The starting design is a 124-residue nanobody that sits against the bacillithiol system redox-active protein YtxJ from Membranihabitans, mainly through CDR3. All structures and outcomes here are computed predictions, and none has been tested experimentally.

Target sequence: MKNIKELQSTEDLDLLIERSKEKPQIIFKHSTSCSISAFVKNRVYKQLKSDSQDLDFNYLDLIQYRNISNLIADRFQVIHESPQIIVVSKGQSIYNASHLDISMDALPVVLEKIS

Starting nanobody: QVQLVESGGGLVQAGGSLKVSCAASGRTSSINVMAWFRQAPGKEREFVSGINRDGRTRYADSVKGRFTISRDNTKNTVSLQMDSLKPEDTAVYYCAAVGPNYGPSDDPKLYDYWGQGTQVTVSS

The predicted pose of the binder on its target:
């Protein structure tokens, strides 16, 4: 079973940044009021459940936690999109994809580059 | 496939200026980021500056304020204007590039394409 953390505070984001110094962190931003975001989330979660890779996956409800979503965009200098996936390594965003461009198949390639 | 060719290296006195350029050819439409790295003898290759297709830039702290990266998407070239040069800037300067969804990164492992490098020597 994959470990999915939820980002609900600025402290959660600070801890994510610290963890990214040792292991890449994946942020998935989801809008609970958007059907495209819901479709993408269901696909991502199905792939996470079946994927044998050990991924550090962090979920953000961007409607409930807009302040955290804004802080992510500012801290990592990534334009906010919904839905959006961001890969953070050593405190910096190295990859992002949005909307229907989001693919879990891309993550192994990104992670391989930095291993 | 993408090929990167650097030019413009040379010998310059400390305090002087030099411009290095990199031309990309091949499937250049797939490139989002172009960047400069440098490697001095006995040291690891280090990030200098990067720029994406939209003009977003990043600089290493050691060159910020002295170096300026610029990009011409129609000519598929990136340039690095190096001002106020110091002997510590002496290195082989490498052009690097990577495709979509990546930002300007200081990690050389993220870059798929590399040039052969151009020597910059700063005399005291």
């Amino acid at each position: 079973m994959k470990n999915i953390k939820e980002l609900q505070s600025t402290e959660d984001l600070d801890l994510l940044i610290e963890r990214s110094k040792e292991k890449p962190q994946i942020i998935f931003k989801h809008s609970t009021s958007c059907s495209i975001s819901a479709f993408v989330k269901n696909r991502v979660y199905k792939q996470l459940k079946s994927d044998s890779q050990d991924l550090d996956f962090n979920y953000l409800d961007l409607i409930q936690y807009r302040n955290i979503s804004n802080l992510i965009a500012d801290r990592f200098q990534v334009i906010h999109e919904s839905p959006q996936i961001i890969v953070v390594s050593k405190g910096q965003s190295i990859y992002n994809a949005s909307h229907l461009d989001i693919s879990m198949d891309a993550l192994p390639v990104v992670l391989e580059k930095i291993s | 496939q993408v090929q990167l060719v650097e030019s413009g290296g040379g010998l310059v006195q400390a305090g002087g200026s030099l411009k290095v350029s990199c031309a990309a050819s091949g499937r250049t439409s797939s490139i989002n980021v172009m960047a400069w790295f440098r490697q001095a003898p006995g040291k690891e290759r280090e990030f200098v500056s990067g720029i994406n297709r939209d003009g977003r830039t990043r600089y290493a702290d050691s060159v910020k304020g002295r170096f300026t990266i610029s990009r011409d998407n129609t000519k598929n070239t990136v340039s690095l204007q190096m001002d106020s040069l110091k002997p510590e800037d002496t290195a082989v300067y490498y052009c690097a590039a990577v495709g979509p969804n990546y930002g300007p990164s200081d990690d050389p492992k993220l870059y798929d394409y590399w040039g052969q490098g151009t020597q910059v020597t700063v005399s005291s």

Numbering runs sequentially along each chain. Binder N101 pairs backbone to backbone with target N96, in a strand, and hydrogen bonds to target D101. Binder Y102 and L110 lie between that strand and a helix, the first against target Y95, V110 and K113, the second against target I94, K113 and I114.

Around them, binder D112 forms a salt bridge with target K113, and binder K109 hydrogen bonds to the backbone of target S115. From CDR2, R56 reaches target Q77.

## Design 1: Y102D, D107V, K109V

With Y102D, D107V and K109V, predicted affinity falls far below that of the starting design. No reliable pose emerges. The binder gives up its ring against target Y95, V110 and K113, a light touch on target I114, and the lysine that bonded to target S115. Putting a carboxylate on a largely nonpolar patch is a plausible culprit, but the three mutations cannot be separated.

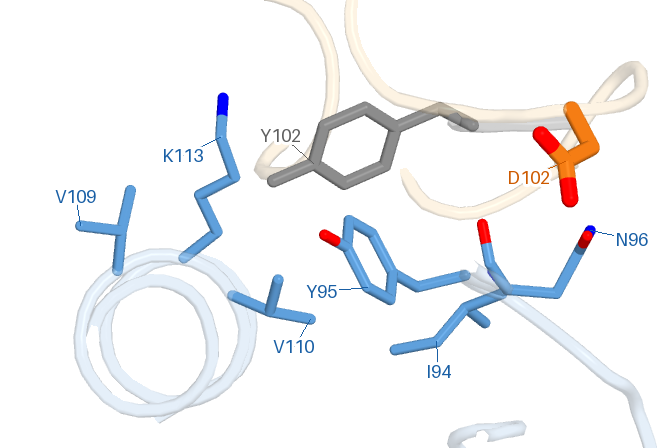
Y102D laid onto the earlier pose near target Y95, V110 and K113, with the old side chain gray, the new one orange and target residues blue. Throughout, dashed lines are the polar contacts of just the one model drawn; the text counts only contacts that most of the models share.

## Design 2: N101I, Y102Q

Predicted binding after N101I and Y102Q is far worse than that of the starting design. The binder has no convincing placement. Isoleucine cannot reproduce the asparagine's hydrogen bond to target D101, and glutamine lacks the flat ring that rested against target Y95. Either loss could matter.

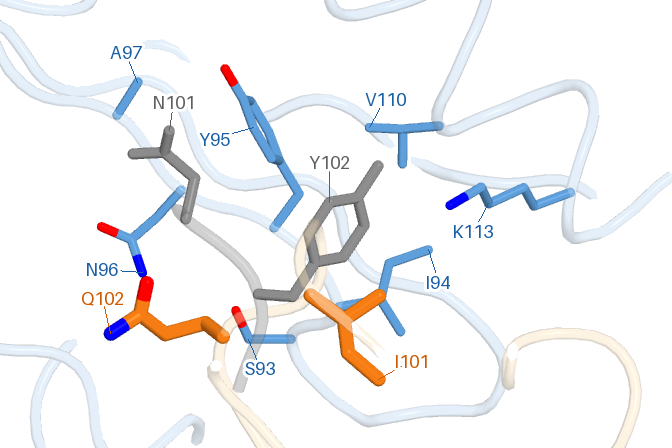
N101I and Y102Q beside target Y95, N96, V110 and K113.

## Design 3: P100K, N101H

Together, P100K and N101H are predicted to make the nanobody bind better than the starting design. The proline had no consistent contact, whereas the lysine forms a salt bridge with target D101. The histidine keeps the backbone pairing with target N96 and lies against target Y95, A97 and D101. Charge pairing and a broader side chain may both help, and both mutations carry forward.

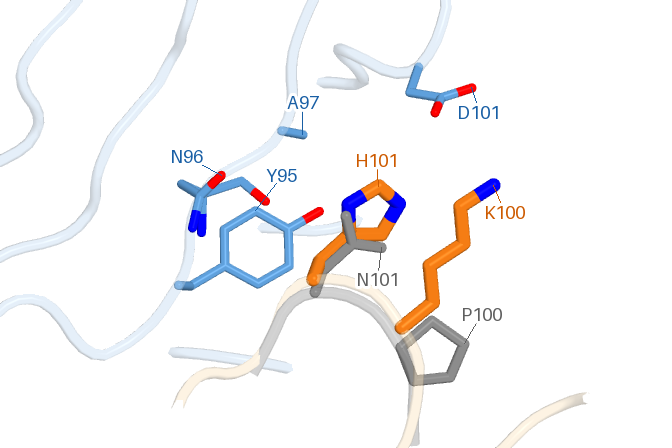
P100K and N101H with target Y95, N96, A97 and D101.

## Design 4: K109Q

K109Q greatly weakens predicted binding compared with the best design so far. The lysine was by now only grazing target K113, I114 and S115, yet with glutamine there is no dependable pose. Such light contacts do not explain the size of the drop, though a positive charge near the target's C-terminus may be useful.

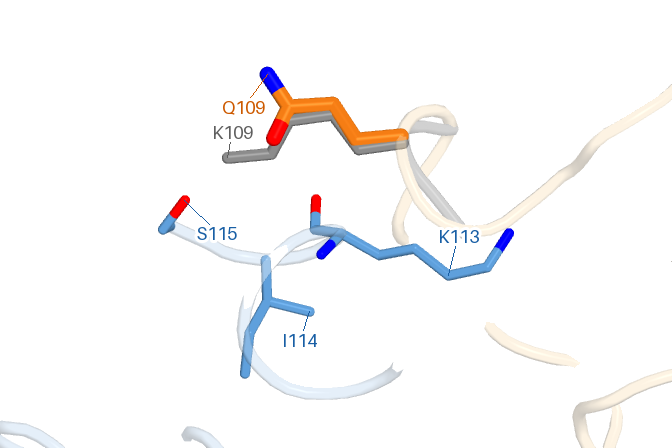
K109Q laid onto the earlier pose beside target K113, I114 and S115.

## Design 5: Y102K, G103D, L110D

The Y102K, G103D and L110D mutations sharply reduce predicted affinity relative to the best design so far. The pose becomes uncertain. Two side chains that covered target I94, Y95, V110 and I114 turn charged, as does the glycine that skimmed target I94. Taking charged groups out of water is costly, which may explain the result.

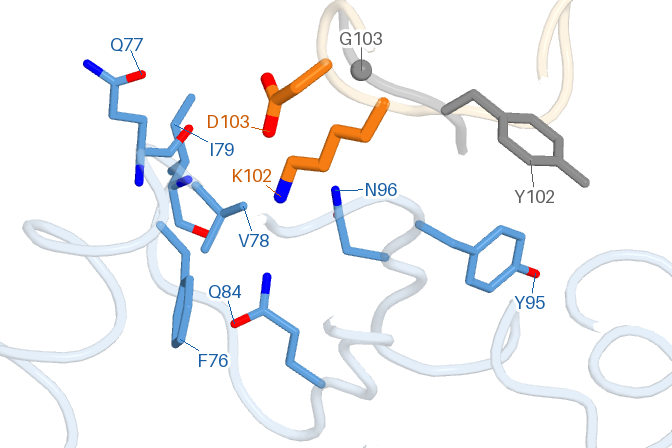
Y102K and G103D laid onto the earlier pose, with target Q77, V78, Y95 and N96.

## Design 6: R58H

With R58H, computed affinity drops below that of the best design so far. This CDR2 position trades a faint contact with target Q92 for an equally faint one with target Q77. Binder G103 even gains a backbone hydrogen bond with target I94, so the contacts do not account for the decline.

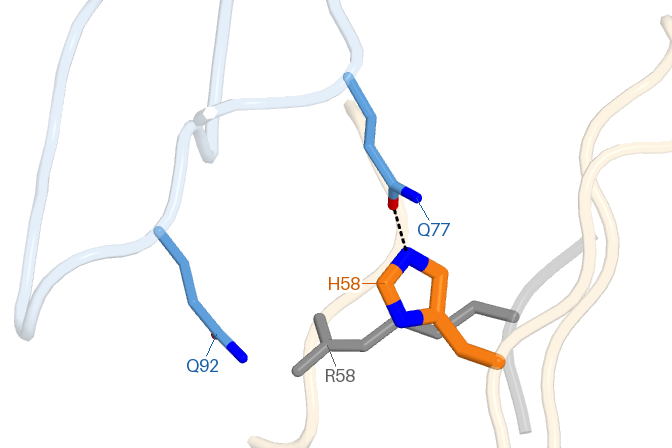
R58H with target Q77 and Q92.

## Design 7: R58Q

Modelled binding after R58Q is worse than that of the best design so far. Glutamine brushes target Q92 just as arginine did, leaving no clear structural explanation. Since both replacements fare worse, arginine's charge or reach may contribute.

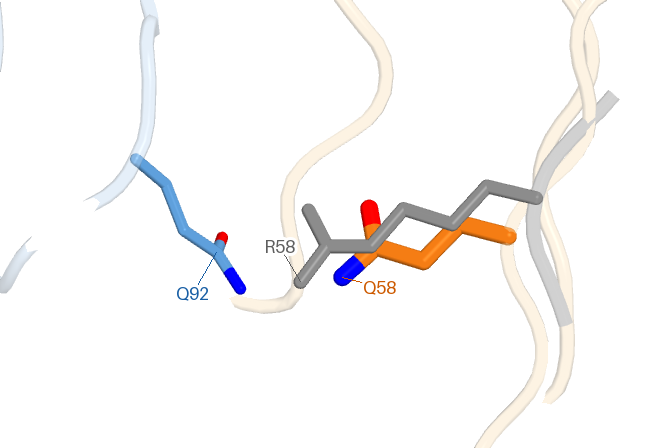
R58Q beside target Q92.

## Design 8: K109R

K109R is expected to make the nanobody bind better than the best design so far. Where lysine only grazed the target's end, arginine rests against target I114 and hydrogen bonds to the backbones of I114 and S115. Binder H101 also gains packing against target N96.

Arginine's guanidinium group can donate several hydrogen bonds at once, which probably outweighs its closeness to the like-charged target K90. K109R carries forward.

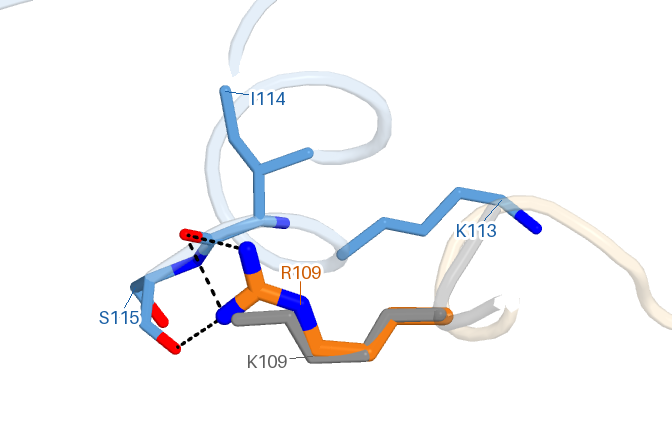
K109R with target K113, I114 and S115.

## Design 9: N52S, G103N, D106T

Combining N52S, G103N and D106T leaves predicted binding much weaker than in the best design so far. No trustworthy pose remains. Binder N52 had no regular contact, while G103 and D106 lightly touched target I94 and Q92, respectively. Lost contacts therefore explain little, and altered loop shape is one possibility.

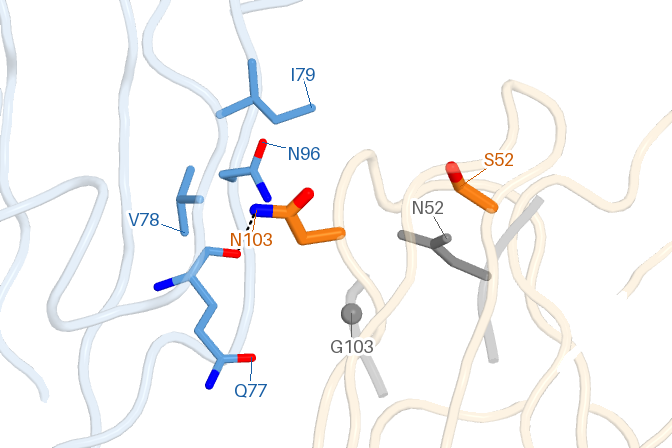
G103N and N52S with target Q77, V78, I79 and N96.

## Design 10: R56N, H101Y

The R56N and H101Y mutations greatly reduce computed affinity versus the best design so far. The binder cannot be placed with confidence. Asparagine may be too short to replace arginine's bond to the backbone of target Q77. Tyrosine may also fit poorly where histidine nestled among target Y95, N96, A97 and D101.

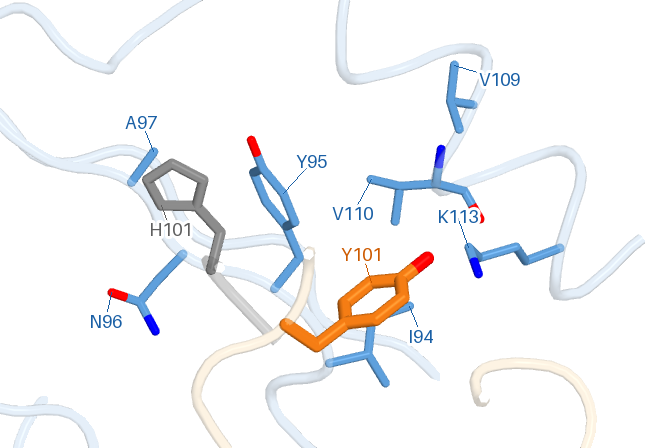
H101Y laid onto the earlier pose near target Y95, N96 and A97.

## Design 11: G103N

With G103N alone, predicted affinity is far lower than in the best design so far. A slight contact with target I94 gives way to an unresolved pose, so this mutation could by itself account for design 9. The contacts do not show why. Asparagine may sit badly in the loop with its present neighbours.

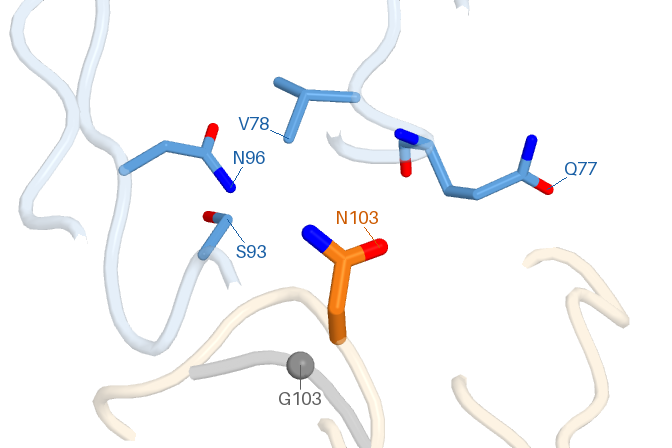
G103N laid onto the earlier pose near target Q77, V78, S93 and N96.

## Design 12: G103H

Predicted binding after G103H is better than that of the best design so far. Unlike glycine, histidine packs along target S93, I94 and N96, hydrogen bonds to S93 and N96, and pairs its backbone with I94. Binder R56 adds a bond to the backbone of target F76, while binder H101 loses its packing against target N96.

The position evidently has room for a side chain, and fuller engagement of the strand probably explains the gain. G103H carries forward.

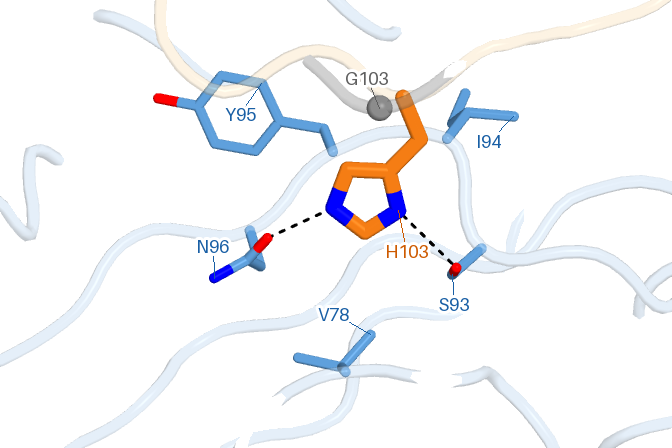
G103H with target S93, I94, Y95 and N96.

## Design 13: H103K, R109L, L110F

H103K, R109L and L110F are predicted to make the nanobody bind far worse than the best design so far. There is no reliable pose to inspect. The histidine that bonded to target S93 and N96 is gone, and leucine cannot replace arginine's bonds to target I114 and S115. Phenylalanine may also crowd the spot beside target I94. No single mutation can be blamed.

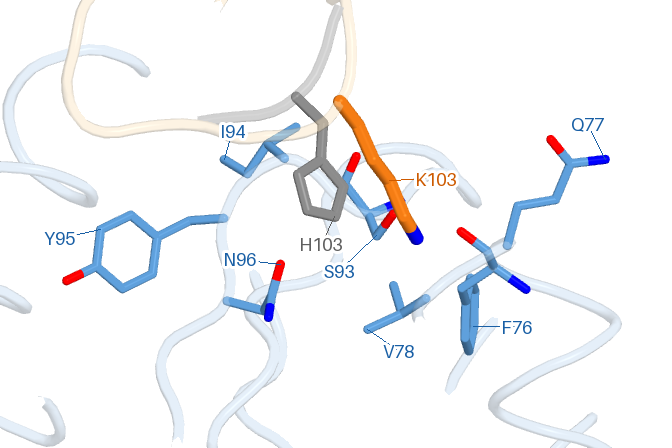
H103K laid onto the earlier pose near target V78, S93, I94 and N96.

## Design 14: R56L, H103T, D112R

Together, R56L, H103T and D112R greatly weaken modelled binding relative to the best design so far. Leucine still touches target Q77 but drops the bonds to the F76 and Q77 backbones. Threonine bonds to the backbones of target S93 and I94, without histidine's packing or its bond to target N96.

D112R removes the salt bridge with target K113. Binder Y102 also loses that lysine, although binder R109 gains a bond to its backbone. The charge reversal and thinner strand contact are both reasonable suspects.

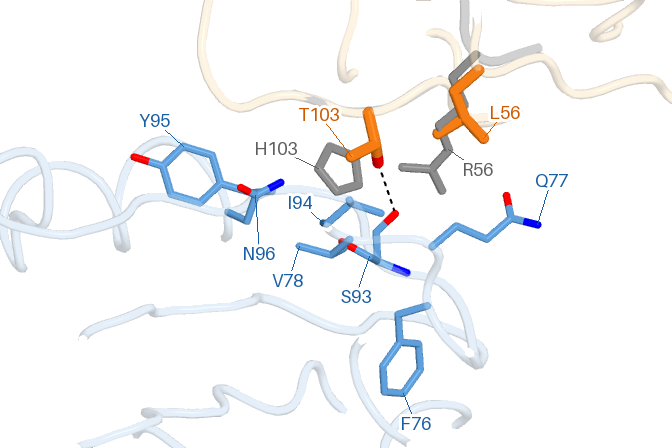
R56L and H103T with target F76, Q77, S93, I94 and N96.

## Design 15: R56I

The R56I mutation is roughly neutral for predicted affinity against the best design so far. Isoleucine stays against target Q77 but loses the bonds to the F76 and Q77 backbones, while binder H103 picks up target V78. Those bonds appear dispensable, or are offset by the new packing. Design 12 remains the base.

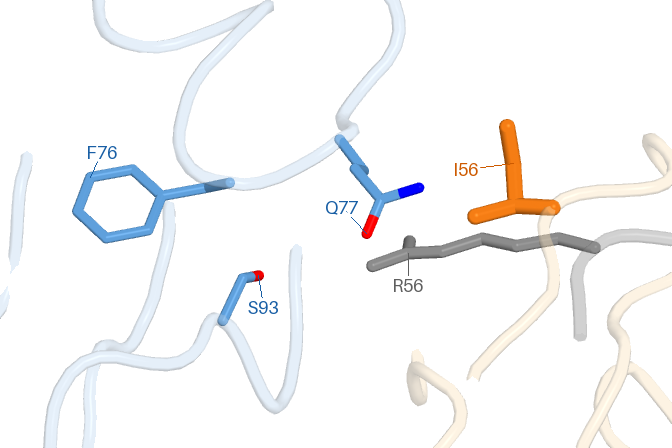
R56I with target F76, Q77 and S93.

## Design 16: R56I, H103N, P104V

With R56I, H103N and P104V, predicted affinity improves over the best design so far. Isoleucine again rests against target Q77. Asparagine keeps histidine's hydrogen bonds to target S93, I94 and N96 and adds one to the S93 backbone, though it no longer packs against N96. Neither proline nor valine at binder position 104 makes a lasting contact. All three mutations are kept.

The same asparagine fares badly in design 11, which differs only in having R56 and P104, so its value depends on context. Removing the neighbouring proline may let the loop align with the strand, but no design isolates that change.

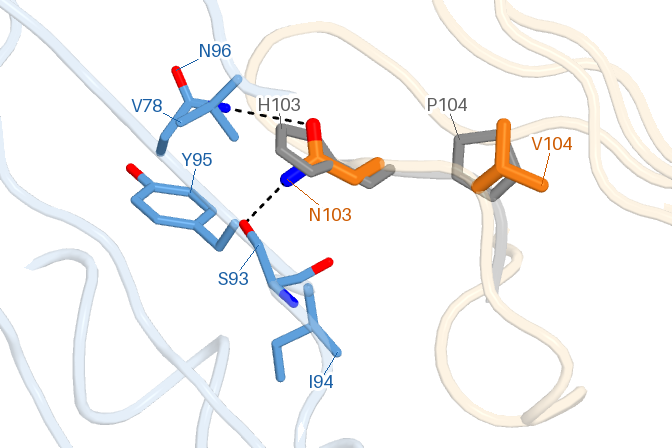
H103N and P104V with target V78, S93, I94 and N96.

## The best design and what the target favors

Design 16 is the best overall and is predicted to bind far better than the start, with a confidently modelled interface. It carries R56I, P100K, N101H, G103N, P104V and K109R.

Final sequence: QVQLVESGGGLVQAGGSLKVSCAASGRTSSINVMAWFRQAPGKEREFVSGINRDGITRYADSVKGRFTISRDNTKNTVSLQMDSLKPEDTAVYYCAAVGKHYNVSDDPRLYDYWGQGTQVTVSS

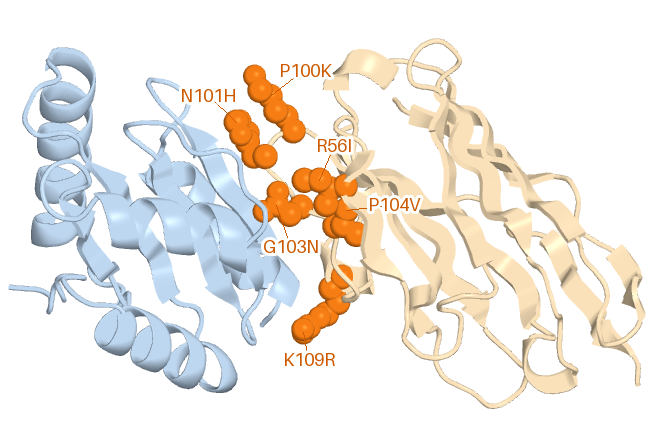
The final complex, with the target pale blue, the binder pale orange and side chains that differ from the start as orange spheres.

The predictions favor a CDR3 that pairs its backbone with target I94 and N96 through binder positions 103 and 101. Histidine suits 101, alongside a lysine at 100 facing target D101. Position 103 favors a side chain that hydrogen bonds to target S93 and N96: histidine, or asparagine when accompanied by binder I56 and V104.

Toward the helix, the favored designs keep an aromatic Y102, an aliphatic L110 and an acidic D112 opposite target K113. Arginine is preferred at binder 109, where it bonds to the target's terminal backbone. In CDR2, position 56 accepts arginine or isoleucine, while R58, which ends up against target Q92, is best retained.

The predictions argue against removing the positive charge at binder 109 or introducing N103 alone. They also disfavor charged residues at binder 102 and 110 and charge reversal at 112, although that evidence comes only from combined mutations.